Side-chain replacements in an antibody against thioredoxin

The starting design was an antibody Fv modelled with its heavy and light chains over the active-site face of bacterial thioredoxin. All structures and binding outcomes here were computed rather than measured, and may be mistaken.

Target sequence: MSDLIKHATEKTFEAEVLKSELPVLVDYWAPWCGPCKAIAPLLEEASRDYEGRIHVVKVDVQDHPEVAAKFGIRGIPTLMVFKNGEAVATKVGAVNKTQLTGFIDESI

Starting design: VH: QVQLQQSGPRLVRPSQTLSLTCAISGDSVSDSVVEWSWIRQSPSRGLEWLGRTFYNNPWDDDYAVSVKSRITVNPDTSRNQFTLQLNSVTPEDTALYYCARGTYSETFGSPYFDYWGQGTLVTVSS VL: QSALTQPASVSGSPGQSITISCTGTSSDGIFRDLVSWYQQHPDKAPKVLLYEATKRASGVSSRFSGSKSGNTASLTISGLQAEDQADYHCSSPGRDPVIVFGGGTKLTVL

Backbone model:
Amino acid sequence: MSDLIKHATEKTFEAEVLKSELPVLVDYWAPWCGPCKAIAPLLEEASRDYEGRIHVVKVDVQDHPEVAAKFGIRGIPTLMVFKNGEAVATKVGAVNKTQLTGFIDESI
Amino acid sequence: QVQLQQSGPRLVRPSQTLSLTCAISGDSVSDSVVEWSWIRQSPSRGLEWLGRTFYNNPWDDDYAVSVKSRITVNPDTSRNQFTLQLNSVTPEDTALYYCARGTYSETFGSPYFDYWGQGTLVTVSS
Amino acid sequence: QSALTQPASVSGSPGQSITISCTGTSSDGIFRDLVSWYQQHPDKAPKVLLYEATKRASGVSSRFSGSKSGNTASLTISGLQAEDQADYHCSSPGRDPVIVFGGGTKLTVL
Repeated sequence: MSDLIKHATEKTFEAEVLKSELPVLVDYWAPWCGPCKAIAPLLEEASRDYEGRIHVVKVDVQDHPEVAAKFGIRGIPTLMVFKNGEAVATKVGAVNKTQLTGFIDESI
Repeated sequence: QVQLQQSGPRLVRPSQTLSLTCAISGDSVSDSVVEWSWIRQSPSRGLEWLGRTFYNNPWDDDYAVSVKSRITVNPDTSRNQFTLQLNSVTPEDTALYYCARGTYSETFGSPYFDYWGQGTLVTVSS
Repeated sequence: QSALTQPASVSGSPGQSITISCTGTSSDGIFRDLVSWYQQHPDKAPKVLLYEATKRASGVSSRFSGSKSGNTASLTISGLQAEDQADYHCSSPGRDPVIVFGGGTKLTVL
């Protein structure tokens, strides 16, 4: 629902993630994934708290399996931080707020 | 040890509401690392997932589109149970109904059902 | 609704190995990795055997194993025993419904 969170597709991933001037936190998710729904509010909060320092992008891996395959995603939720077009950190599985903010802070 | 005990009527008239209850022992309906589902089984359709509820500050749910307009799954923390309501039933809703707990693997957020109720055969007929 | 196809029946003799297939819709391999398998004896609720295509649920004998190839997941039962006679169901996540079951396979032990 947030205007701050982009939903990338295979066609937009390069522009929104790989060519971003800010670090990008990517959330790989699917509609059937209960733990993915559980972390969605945390991502909304992070998009506001880190505004200007990161972008938050979501990728639906059911609709865009090619993106998931390209980056070796075999579990969801998965969080991945991109800097200067490269994946620099990955976290697989659900997180709480402390784990999420720690993951972001360590990666940027 | 987790146990799911089902209760509810076995005969429902067409156009009425089917209501079933699943009582939980050995776990809490508000357990935030599992989900609670209703699944039915018939000879012609096999196993069909109908819907789920799970605790997500406070509750979230998902329903199969085939029943979405008629179904509600409700948690009840005070009685540690969850219920199925299926409105406007027809004979096609005749089936063996199960409640089930869904849990997740560490690698994927896809549920698998590790505990099931004993099953309730519901007949929809005049 | 179901995009998961299983054979209607399979049979085997005690001591043999048998395999039950579960074929999903055409897609990348991701949905095959998320297959679960359930055993259901007559008049009993299903019991989970495998999740994530290959991982055994707690307490499940190593005679039950899983594999994947392309868009097909397989359940293999080695050292077939009389008590293995049951129905077997696969499931995987979907968009709608959120969980999809295969049509089921009746295993007969001769």

Numbering runs sequentially along each chain, not by an antibody scheme. Binder residues are labelled heavy or light, and the rest belong to the target.

Target W32 lay among heavy S110 and light L34, P93 and V98, with heavy R52 hydrogen-bonded to its backbone. Heavy CDR3 reached target P35 and G75. Salt bridges joined heavy D60 and D62 to target K37, and light R95 to target D60 and D63.

The first mutant combined R to I at heavy position 52 with P to Q at heavy position 111. Of the two designs, the starting one was the better predicted binder. The arginine, in CDR2, had bonded to the backbone of target W32, and the proline had grazed that residue. Neither successor kept a steady contact, and heavy D60 lost its salt bridge. The effects of the replacements could not be separated, and the start remained the working design.

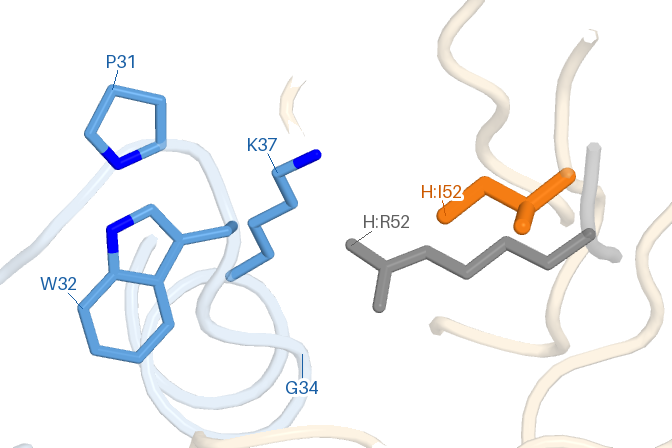
R to I at heavy position 52 near target W32 and K37, with the old side chain gray, the new one orange and the target's residues blue. In every panel, a dashed line is a polar contact in that particular model; the text goes by what most predictions agree on, which may be fewer bonds.

Next came G to Y at heavy position 109 with S to G at heavy position 110. In this mutant, the modelled hold on the target was weaker. Tyrosine reached target P35, I76, P77 and G93, but removing the serine loosened contact with W32. The ring may have been too bulky, or the new glycine may have left CDR3 too flexible.

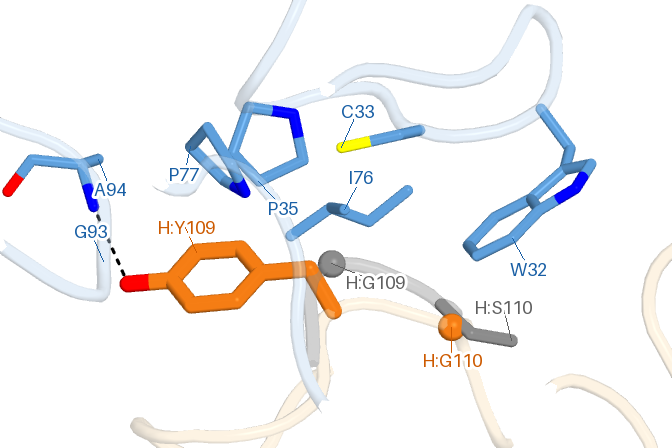
G to Y at heavy position 109 and S to G at heavy position 110, near target W32, P35, I76 and P77.

The form with F to W at heavy position 108 was predicted to grip the target far more tightly. Phenylalanine had rested against target G75 alone, whereas tryptophan spread across W32, R74, G75 and I76. Backbone hydrogen bonds also appeared from heavy T107 to target I76 and from heavy G109 to target G34. The larger ring probably seated CDR3 better against the target's loop, and this mutant became the working design.

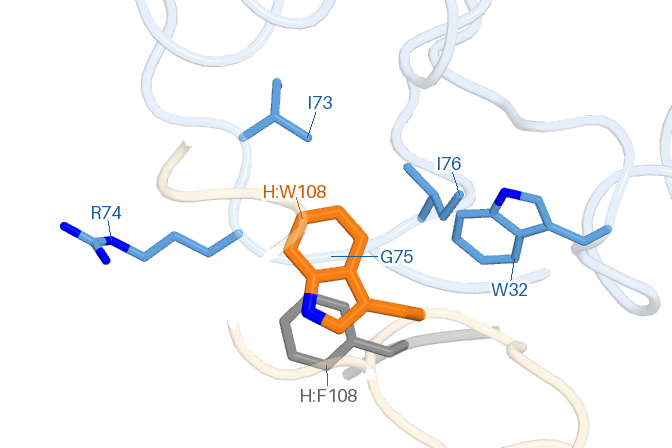
F to W at heavy position 108, beside target W32 and I73 through I76.

A mutant with F to K at light position 31 and P to N at light position 97 was expected to bind about as strongly, and was not kept. Lysine, with its long hydrocarbon stem, lay against target Q62 as phenylalanine had. Asparagine gave up the proline's contact with target P31, apparently at little net cost.

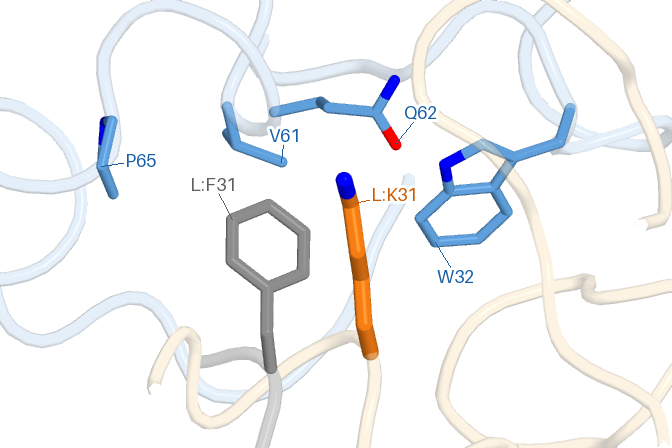
F to K at light position 31, near target V61, Q62 and P65.

With Y to V at heavy position 104 and F to L at light position 31, predicted engagement was impaired, so the working design stood. Tyrosine had covered target G34 and P35 at the start of a helix, but valine reached only P35, and heavy G109 lost its bond to G34. Leucine kept the Q62 contact and added W32. Poorer coverage of the helix is a plausible cause, although neither replacement was tested alone.

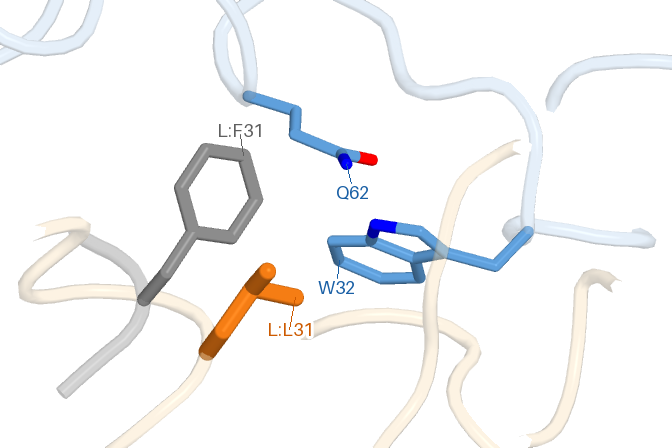
F to L at light position 31 near target W32 and Q62, with the old binder laid onto the new pose.

Another mutant paired R to K at heavy position 52 with T to Y at heavy position 107. Neither it nor the working design was clearly the better predicted binder, so it was set aside. Lysine only brushed target W32 and lost the arginine's hydrogen bond, by then made to the P31 backbone. Tyrosine preserved the threonine's bond to target I76, which used only main-chain atoms.

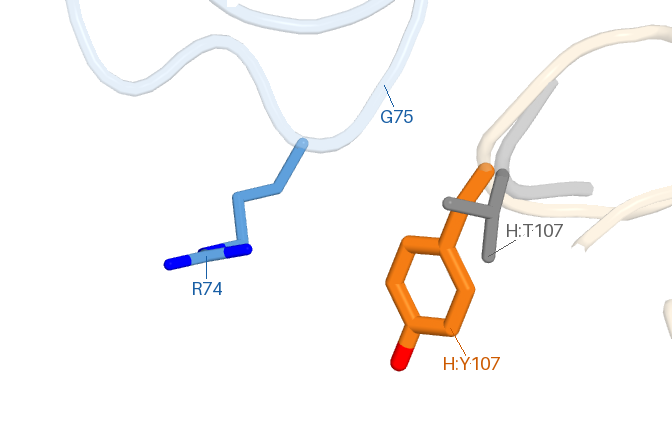
T to Y at heavy position 107, near target R74 and G75.

After I to G at light position 30, the computed hold was essentially unchanged, and isoleucine was retained. Glycine gave up contact with target V61, and light D28 left target P65, suggesting that this part of light CDR1 contributed little.

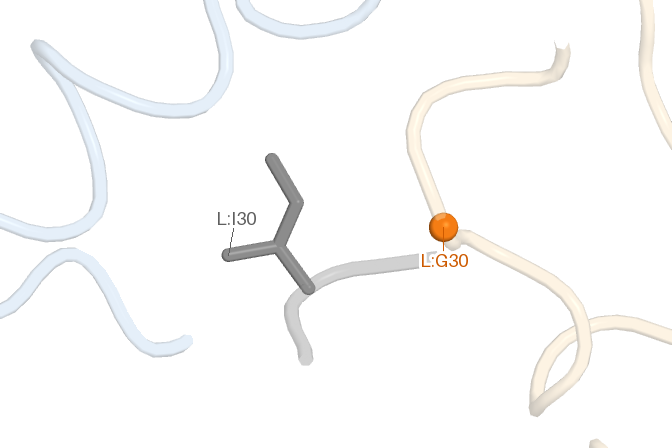
I to G at light position 30, with the old binder laid onto the new pose and no target residue close enough to draw.

The form with D to P at light position 28 gripped about as tightly in the model and was not adopted. Proline lacked the aspartate's contact with target P65. Gains elsewhere may have compensated, including a salt bridge from heavy D60 to target K37 and a hydrogen bond from light R32 to the backbone of target I73.

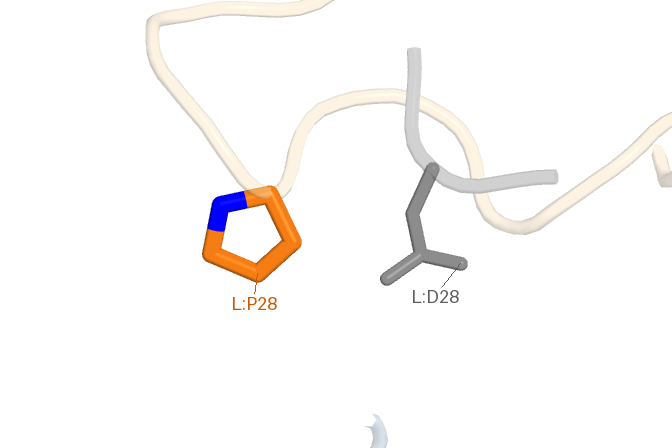
D to P at light position 28, with the old binder laid onto the new pose and no target residue within drawing range.

The mutant with G to N at heavy position 109 was predicted to bind more strongly. Glycine had bonded through its backbone to target G34, while asparagine leaned on P35 and hydrogen-bonded to the I76 backbone. A compact amide may suit this spot better than the earlier tyrosine, though that had come with a second replacement. Asparagine joined the working design.

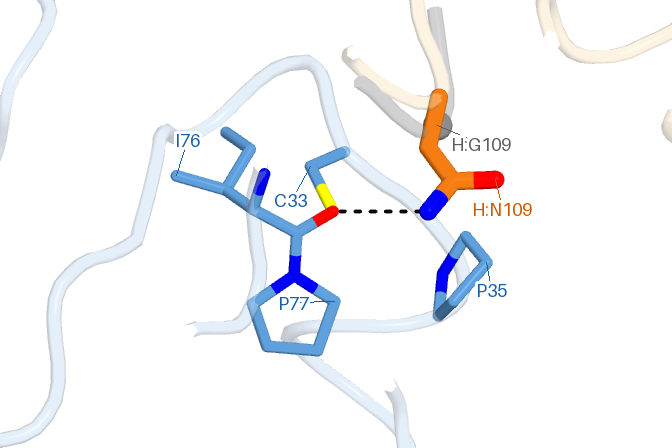
G to N at heavy position 109, among target C33, P35, I76 and P77.

When the binder took on R to V at heavy position 52, its expected engagement was preserved, and arginine stayed. Valine lost the hydrogen bonds to the backbones of target P31 and W32, but also removed a positive charge near target K37. These effects may have cancelled. In hindsight, this cast suspicion on the heavy position 111 replacement in the first mutant, although the surrounding design differed.

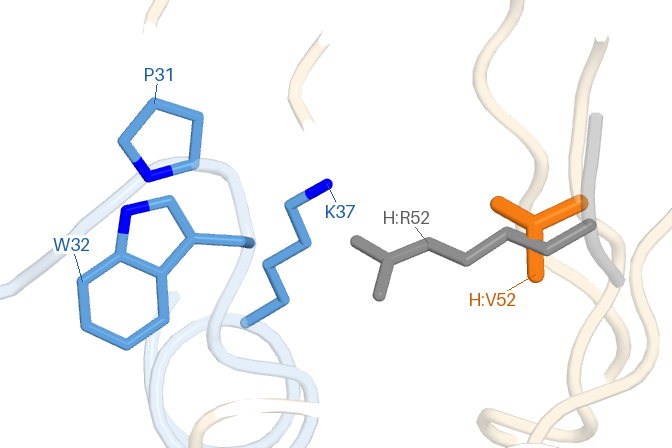
R to V at heavy position 52, near target P31, W32 and K37.

Between the working design and a mutant with N to D at heavy position 56, the prediction favored neither, so nothing was carried forward. Both similarly sized residues touched target A38, and the added negative charge formed no salt bridge with nearby K37.

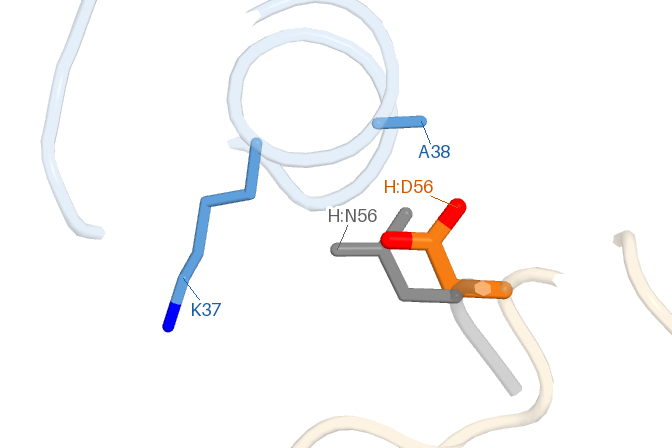
N to D at heavy position 56, beside target K37 and A38.

With N to I at heavy position 56 and V to L at light position 98, the modelled hold was stronger. Isoleucine kept the contact with target A38 and extended to K37, while leucine kept W32 and reached P31. Added nonpolar contact probably helped, but neither replacement could be credited alone. Both entered the working design.

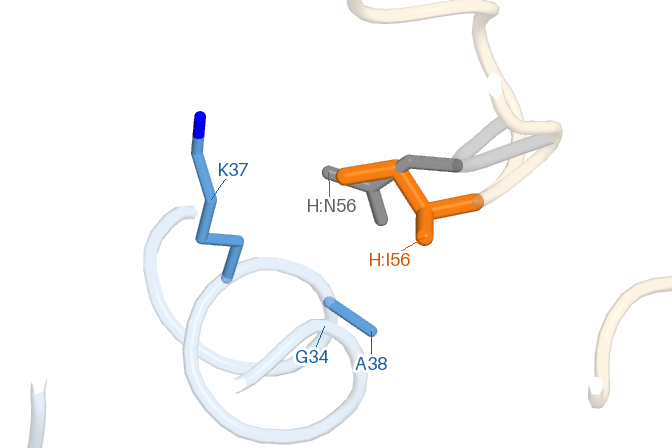
N to I at heavy position 56, near target G34, K37 and A38.

The form with G to D at light position 94 was computed to grip about as tightly and was left out. Glycine had skimmed target W32 and Q62, and aspartate made a hydrogen bond to Q62. That bond may only have repaid the cost of stripping water from a charged group.

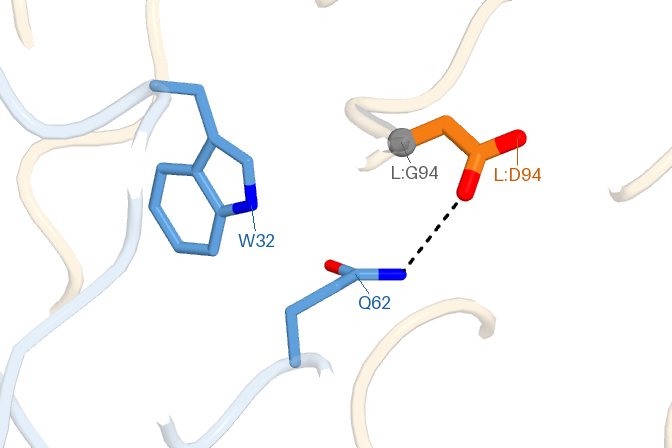
G to D at light position 94, near target W32 and Q62.

The mutant with T to Q at heavy position 107 was expected to bind about as strongly, so threonine remained. As with tyrosine, the main-chain bond to target I76 survived, suggesting that backbone placement mattered more here than the side chain.

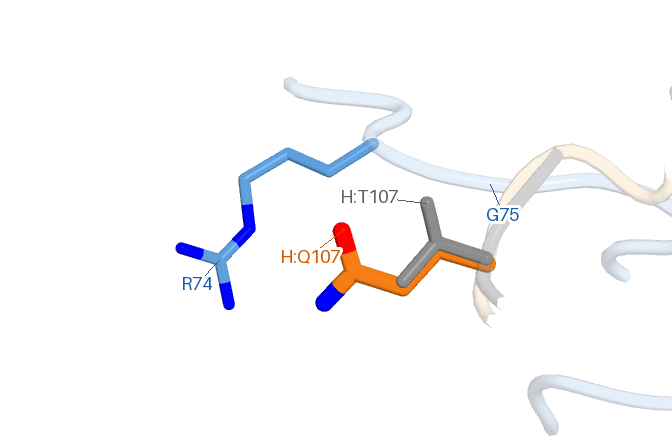
T to Q at heavy position 107, near target R74 and G75.

The best design overall carried heavy I56, W108 and N109 with light L98, and was predicted to bind far better than the start.

Final design: VH: QVQLQQSGPRLVRPSQTLSLTCAISGDSVSDSVVEWSWIRQSPSRGLEWLGRTFYINPWDDDYAVSVKSRITVNPDTSRNQFTLQLNSVTPEDTALYYCARGTYSETWNSPYFDYWGQGTLVTVSS VL: QSALTQPASVSGSPGQSITISCTGTSSDGIFRDLVSWYQQHPDKAPKVLLYEATKRASGVSSRFSGSKSGNTASLTISGLQAEDQADYHCSSPGRDPLIVFGGGTKLTVL

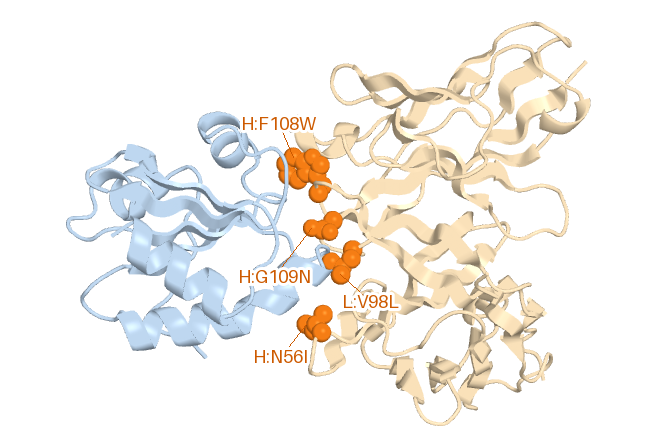
The whole final complex, with the target pale blue, the binder pale orange and side chains that differ from the start as orange spheres.

Against this target, the predictions favored above all a broad aromatic side chain at heavy position 108, lying along target I73 to I76. They also favored a compact hydrogen-bonding residue at heavy position 109 and, as a pair, branched nonpolar residues at heavy position 56 and light position 98. The best design kept target W32 surrounded, with acidic partners for target K37 and a basic one for target D60 and D63.

Heavy position 107 and light positions 28 and 30 tolerated change, while new acids at heavy position 56 or light position 94 brought no predicted gain. On the less certain evidence of paired replacements, the predictions argued against shrinking heavy Y104, putting a bulky ring at heavy position 109, or giving up heavy S110 and P111 beside target W32.